# Mutations in a minibinder against archaeal Alba

The site on Alba, an archaeal DNA/RNA-binding protein, posed a problem of mixed chemistry. Its mostly helical surface placed methionine, valine and phenylalanine beside small polar side chains and charged ones. A binder had to cover the greasy groups without stranding their neighbours away from water or hydrogen-bond partners.

Target sequence: MAEENKQVISKTDRKDDNVVYIGSKPFMNYVTSVVVQFSSKNKKEVIIKARGKFITRAVDVAEVARKRFLEKDNIRVGAVKIDSEVFENQDKRMVNVSTIEIVLVK

Starting binder, 91 residues: MSAAERLFNVLYSVLREIIKDPRILEIFKELLEYFLEKVMESGGKEPDHSDFIHLIAAASGEPTGPEVPKNADPELVEEVERLLEEIAEEQ

Backbone model:
């Protein structure tokens, strides 16, 4: 009986899998994702990214995760970066959208 | 025992089977309590059964997503759904 090979790949040029991108899924899924990164996956840094209408949600996710669930881990806000991006919408028009990156550090 | 307490007990017993590190188990216990707090605030509407199952999947180390987690027990899913309906009826 052959077991399927697990794909544990040593990677070059890959991005870290410590980013939580905030969108329209249930709020608590994002909170749980951040908490899992620090707790079960033992990460030292998690980056929460959001744009447009999801920026407020990103702030809420960061604060709920660190103050309610990771209080004993003394998670700090290491950086907050704001920016904007231009993209083409469905009407072929260029729109400018605000972005945020919230860096949480253990 | 209330429907909310029964839901907590069912899910916490699953978490205890999955999570061996007592520090991590305590964090997930607090997450579960917060989920239940939100259910009670919404009158049983949110979080829904899939949200609770995603919490269990997260405890197993699975990434969260829109898909049904691979360790989802159909009997557990049905019981969670039933208990949430009972909570909504207790409003």
């Amino acid at each position: 009986m052959a077991e399927e090979n697990k794909q544990v790949i040593s990677k070059t040029d890959r991005k870290d899998d410590n980013v939580v991108y905030i969108g329209s899924k249930p709020f608590m899924n994002y909170v749980t994702s951040v908490v899992v990164q620090f707790s079960s996956k033992n990460k030292k840094e998690v980056i929460i990214k959001a744009r447009g209408k999801f920026i407020t949600r990103a702030v809420d996710v960061a604060e709920v995760a660190r103050k309610r669930f990771l209080e004993k881990d003394n998670i700090r806000v290491g950086a907050v970066k704001i920016d904007s991006e231009v993209f083409e919408n469905q009407d072929k028009r260029m729109v400018n959208v605000s972005t945020i990156e919230i860096v949480l550090v253990k | 025992m209330s429907a909310a307490e029964r839901l907590f007990n069912v899910l916490y017993s699953v978490l205890r089977e999955i999570i061996k590190d007592p520090r991590i188990l305590e964090i997930f216990k607090e997450l579960l309590e917060y989920f239940l707090e939100k259910v009670m605030e919404s009158g049983g509407k949110e979080p829904d059964h899939s949200d609770f199952i995603h919490l269990i999947a997260a405890a197993s180390g699975e990434p969260t997503g829109p898909e049904v987690p691979k360790n989802a027990d159909p009997e557990l899913v049905e019981e969670v759904e039933r208990l949430l309906e009972e909570i909504a009826e207790e409003q």

All structures and binding effects here were computed, not measured. Each mutant was built from and compared with the reference, the best design up to that point. Residues are the binder's unless labelled as the target's.

## F28→Q, F35→P, L55→A

With F28→Q, F35→P and L55→A, predicted recognition of Alba was far poorer than in the starting design. In helix 2, F28 had rested on target V36 and F35 on target M28, while L55 in helix 3 had grazed target T32. The mutant could not be placed reliably, perhaps because it shed hydrophobic surface and put proline in a helix.

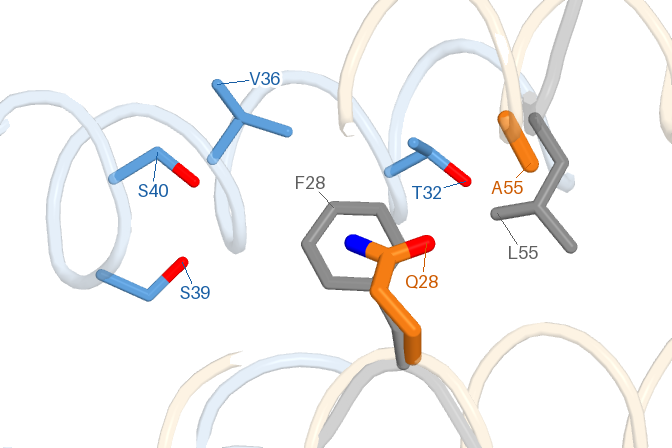
F28→Q and L55→A on the reference pose near target T32 and V36, with old side chains gray, new ones orange and target residues blue. Each close-up shows one of several predicted models, with close polar atoms joined by dashes; only those that persist from model to model count as bonds in the text.

## T64→H, P66→E

Introducing T64→H and P66→E left modelled binding about the same. These loop mutations removed a marginal contact between position 64 and target S33 and loosened the hold of position 66 on target K25. Neither was kept.

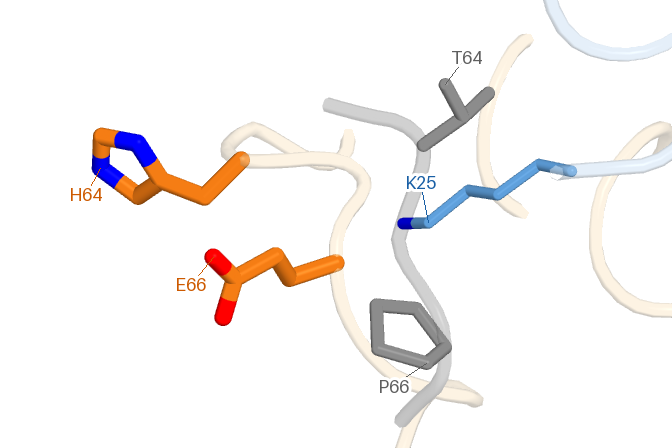
P66→E and T64→H near target K25, with the old binder laid onto the new pose.

## L31→M

According to the structural model, L31→M left binding essentially unaffected, and the reference stayed. Methionine, similarly hydrophobic but more flexible, covered target V35 and F69 as leucine had. Y34 lost its contact with target V64 at no evident net cost.

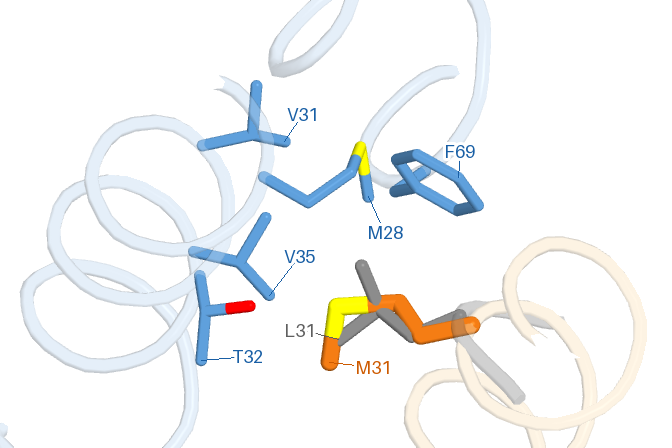
L31→M beside target M28, V35 and F69.

## L31→M, V39→A, S60→K

The binder received L31→M, V39→A and S60→K, and the computed outcome was an improvement, making this the reference. M31 again lay against target V35 and F69, while positions 39 and 60 had no persistent target contact before or after. Since L31→M alone had been neutral, the gain presumably involved one or both other mutations, although the contacts did not explain it.

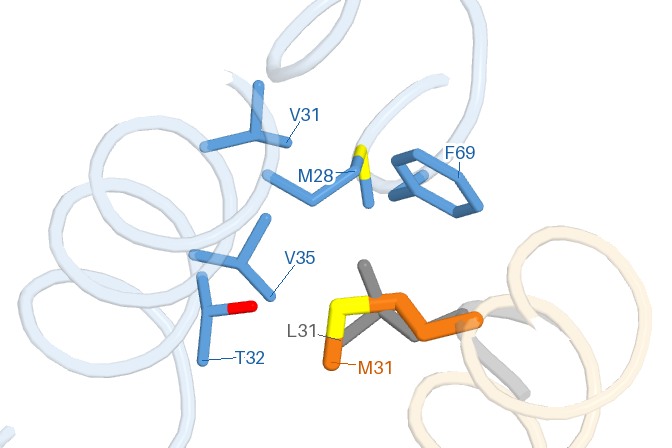
L31→M with target T32, V35 and F69.

## F28→H

The F28→H mutant was expected to bind more weakly than the reference. F28 had lightly brushed target V36 and S40, whereas histidine reached only the valine. A smaller, more polar ring was probably a poorer partner for that hydrocarbon side chain.

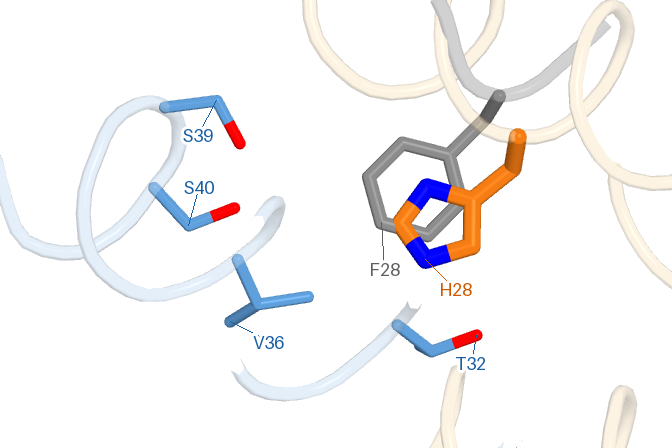
F28→H near target V36, S39 and S40.

## I24→S, M31→Y, F35→M, D51→M

With I24→S, M31→Y, F35→M and D51→M, the predicted association was far weaker than in the reference. I24 had met target S39, M31 target V35 and F69, F35 target M28, and D51 target P26. With all of these disturbed, no credible complex emerged, and no single mutation could be blamed.

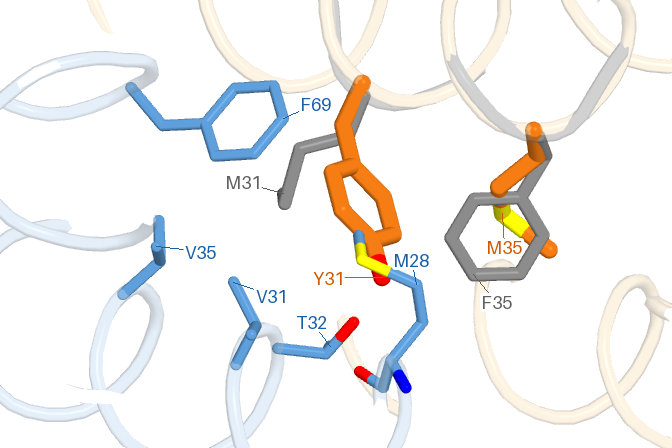
M31→Y and F35→M on the reference pose near target M28, V35 and F69.

## R23→K

In the R23→K mutant, modelled recognition roughly equalled that of the reference, which was retained. Lysine formed a salt bridge with target D73, where arginine had made no lasting contact. Surface ion pairs often barely repay the cost of displacing water, which may have applied here.

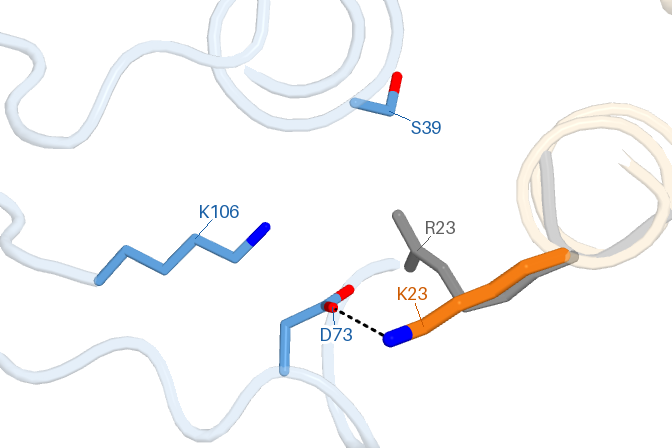
R23→K with target S39, D73 and K106.

## S50→D, D51→S

Introducing S50→D and D51→S greatly raised predicted binding, and both were carried forward. D51 in helix 3 had leaned on target P26, but S51 hydrogen-bonded to target N29. Position 50 still had no steady partner. Elsewhere, H54 settled against target T32, and the backbones of G65 and P66 gained hydrogen bonds to target S33 and N29, respectively. The small serine plausibly let helix and loop seat together on this polar patch, though neither mutation was tested alone.

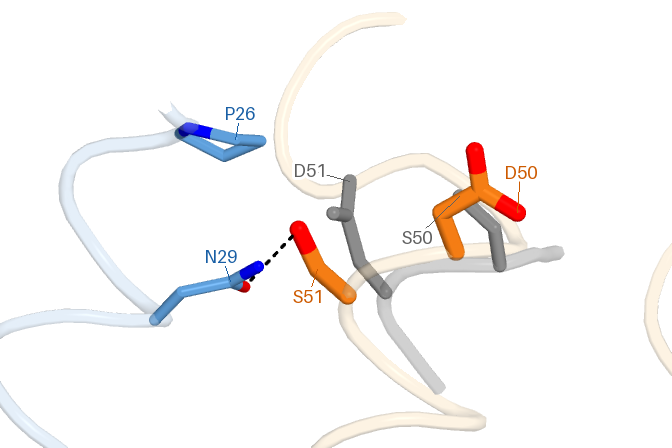
D51→S and S50→D near target P26 and N29.

## E30→V, K38→M, H54→T

In the model, E30→V, K38→M and H54→T sharply decreased binding. V30 pressed on target F69, which glutamate had only skimmed, and M38 newly reached target M28. However, T54 kept only target N29, losing histidine's contact with target T32. G65 also lost its bond to target S33, and P66 its contact with target Y30. These losses apparently outweighed the added hydrophobic packing.

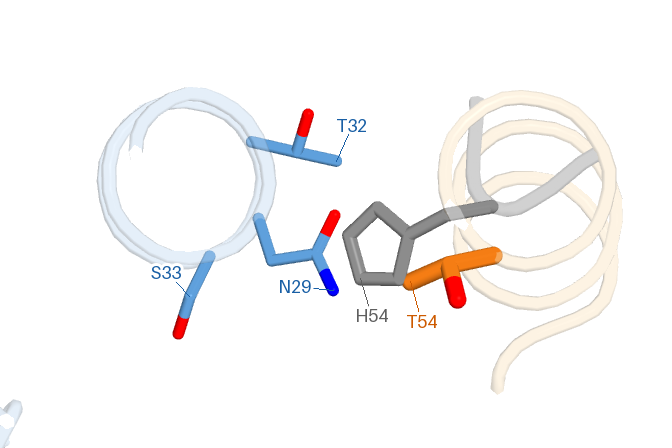
H54→T beside target N29, T32 and S33.

## M31→H, L55→N, A58→V, E62→W

The mutations M31→H, L55→N, A58→V and E62→W brought a steep decline in computed binding. M31 had covered target V35 and F69, while the other three had made only glancing contacts around target T32, V36 and K41. No dependable arrangement was found, possibly because positions 31 and 55 had turned polar.

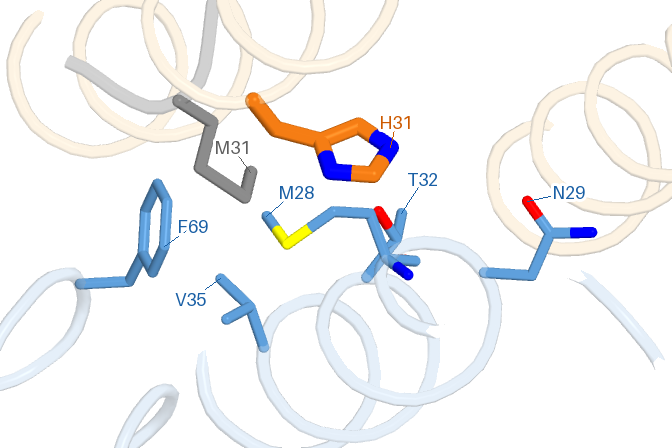
M31→H near target M28, V35 and F69.

## F28→A, Y34→Q, K38→R, T64→I

The mutant carrying F28→A, Y34→Q, K38→R and T64→I was expected to bind far more weakly. F28 had covered target V36, and Y34 had spanned target M28, R68 and F69. T64 had touched target K41 and made a backbone hydrogen bond to target S33, while K38 had no regular partner. Removing two aromatic rings was a plausible reason why the binder's placement became uncertain.

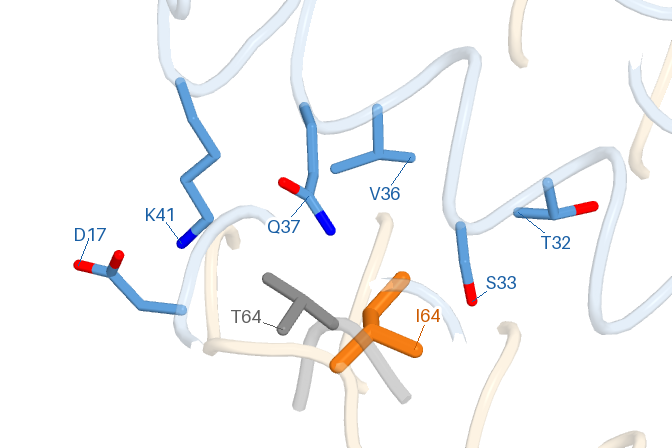
T64→I near target S33, Q37 and K41.

## M31→L, E46→D, S51→D, P63→V

With M31→L, E46→D, S51→D and P63→V, the modelled interaction was much weaker, with no trustworthy binding geometry. E46 had only brushed target P26, F27 and M28, and P63 had lacked a stable contact. Leucine had earlier served as well as methionine against target V35 and F69. Suspicion therefore fell on replacing S51, the hydrogen-bond partner of target N29, but that mutation was not isolated.

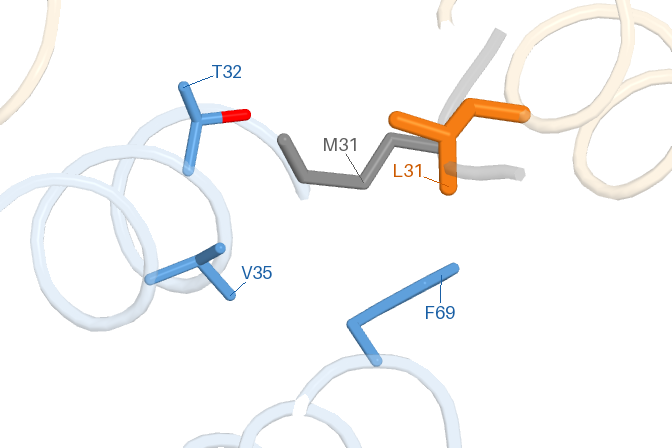
M31→L on the reference pose near target T32, V35 and F69.

## P63→A

In the P63→A mutant, predicted recognition improved, and it became the reference. Proline had made no consistent contact, and alanine only just reached target K41. So faint a touch explained little, but freeing the backbone from proline's ring may have helped the loop settle.

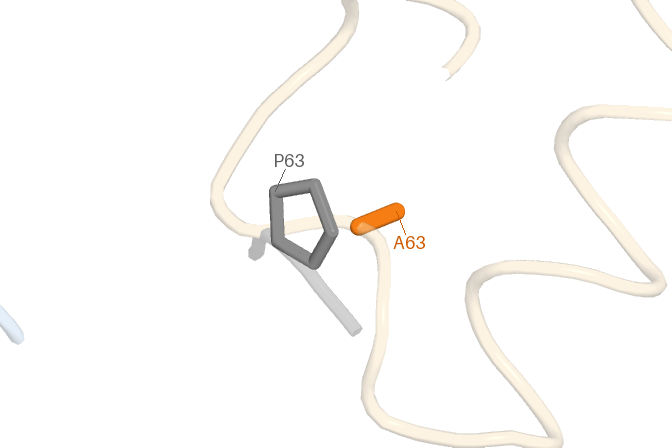
P63→A, with no target residue near enough to be drawn.

## M31→K, Y34→I, G65→I, V68→R

Introducing M31→K, Y34→I, G65→I and V68→R lowered computed binding drastically and left no reliable pose. A charge replaced the methionine facing target V35 and F69, and the ring spanning target M28, V64, R68 and F69 was removed. Bulk was added at G65, whose backbone had bonded to target S33, and at V68, which had grazed target N29. Any of these could have contributed.

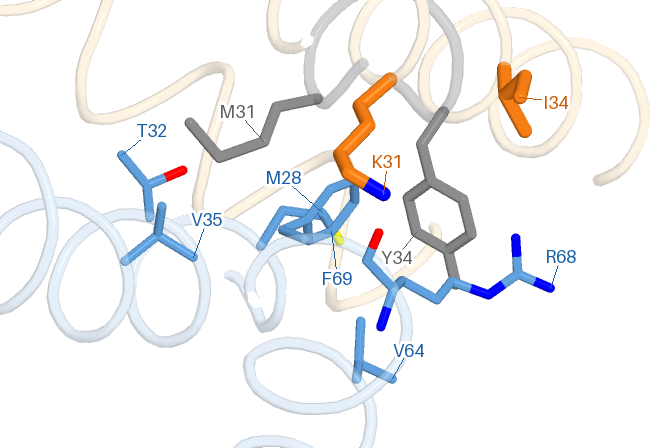
M31→K and Y34→I on the reference pose near target M28, V35, R68 and F69.

## M1→S, R16→K, E30→S, F35→M

According to the model, M1→S, R16→K, E30→S and F35→M increased binding, and all were adopted. Positions 1 and 16 had no sustained target contact in either design. S30 kept glutamate's contact with target F69, and M35 kept phenylalanine's with target M28. Less charge beside an aromatic ring, or a more pliable hydrophobic side chain, might have helped, but the unchanged partners left the cause open.

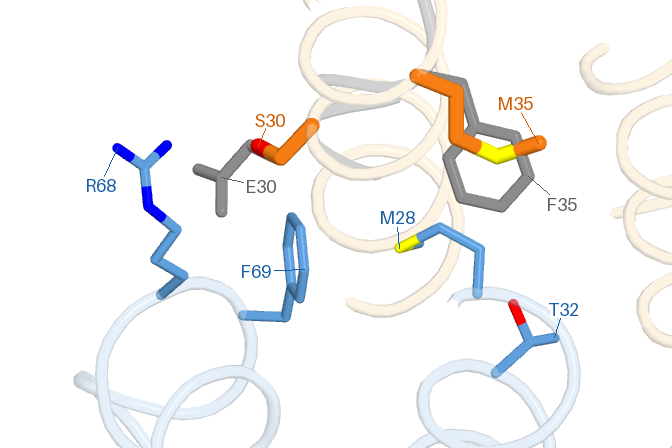
F35→M and E30→S near target M28, R68 and F69.

## M31→F, A58→L, P66→N, V68→D

The binder was given M31→F, A58→L, P66→N and V68→D, and the predicted result was a large decline. F31 added target M28 and T32 to methionine's contacts, and L58 pressed on target N29 and T32 where alanine had scarcely met the surface. N66 lost proline's hold on target K25, N29 and Y30, and D68 lost a faint touch on target N29.

The binder shifted, perhaps pushed by the added bulk. S51 parted from target N29 and H54 from target T32, and new contacts, including a salt bridge from E37 to target R68, did not compensate.

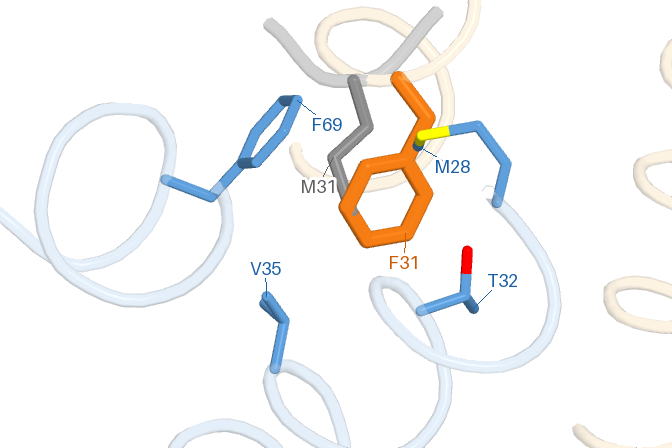
M31→F among target M28, T32, V35 and F69.

## F28→Y, E46→D, H54→V, P66→A

The mutant with F28→Y, E46→D, H54→V and P66→A was expected to show far weaker binding. Y28 traded packing on target V36 for a hydrogen bond to target S40. V54 lost target T32, A66 lost target K25, and D46 no longer brushed target F27. Although D48 gained target P26, I24 left target S39, and the bonds from S51 to target N29 and G65 to target S33 disappeared. The damage seemed to be spread across the interface.

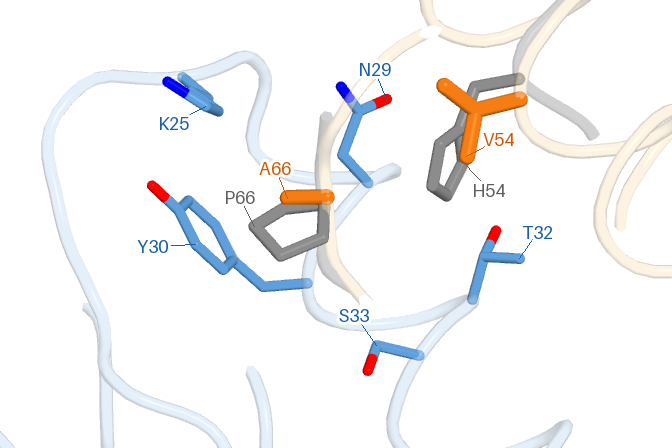
P66→A and H54→V near target K25, N29, Y30 and T32.

## The resulting design

The best design carried M1→S, R16→K, E30→S, L31→M, F35→M, V39→A, S50→D, D51→S, S60→K and P63→A. It was predicted to bind far better than the start, through a confidently modelled interface.

Final sequence: SSAAERLFNVLYSVLKEIIKDPRILEIFKSMLEYMLEKAMESGGKEPDHDSFIHLIAAAKGEATGPEVPKNADPELVEEVERLLEEIAEEQ

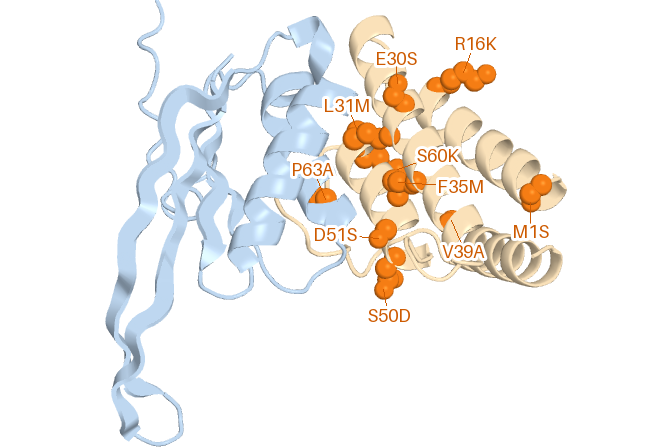
The final complex, with the target pale blue, the binder pale orange and side chains differing from the start as orange spheres.

## What Alba wanted from a binder

The predictions favored a hydrophobic face on helix 2: phenylalanine at 28 against target V36, methionine or leucine at 31 against target V35 and F69, tyrosine at 34 across target M28, R68 and F69, and methionine or phenylalanine at 35 on target M28. I24 and S30 added contacts with target S39 and F69.

On the polar patch, they favored a small hydrogen-bonding serine at 51 for target N29 and histidine at 54 across target N29 and T32. The preferred loop had alanine at 63, backbone bonds from G65 and P66 to target S33 and N29, and P66 and E67 against target K25.

They disfavored histidine at 28. Polar or aromatic residues at 31, loss of the ring at 34 or 54, and extra bulk at 58 also accompanied poor predictions, though only in combined mutants. New contacts did not rescue any mutant that gave up the hydrogen bonds around target N29 and S33.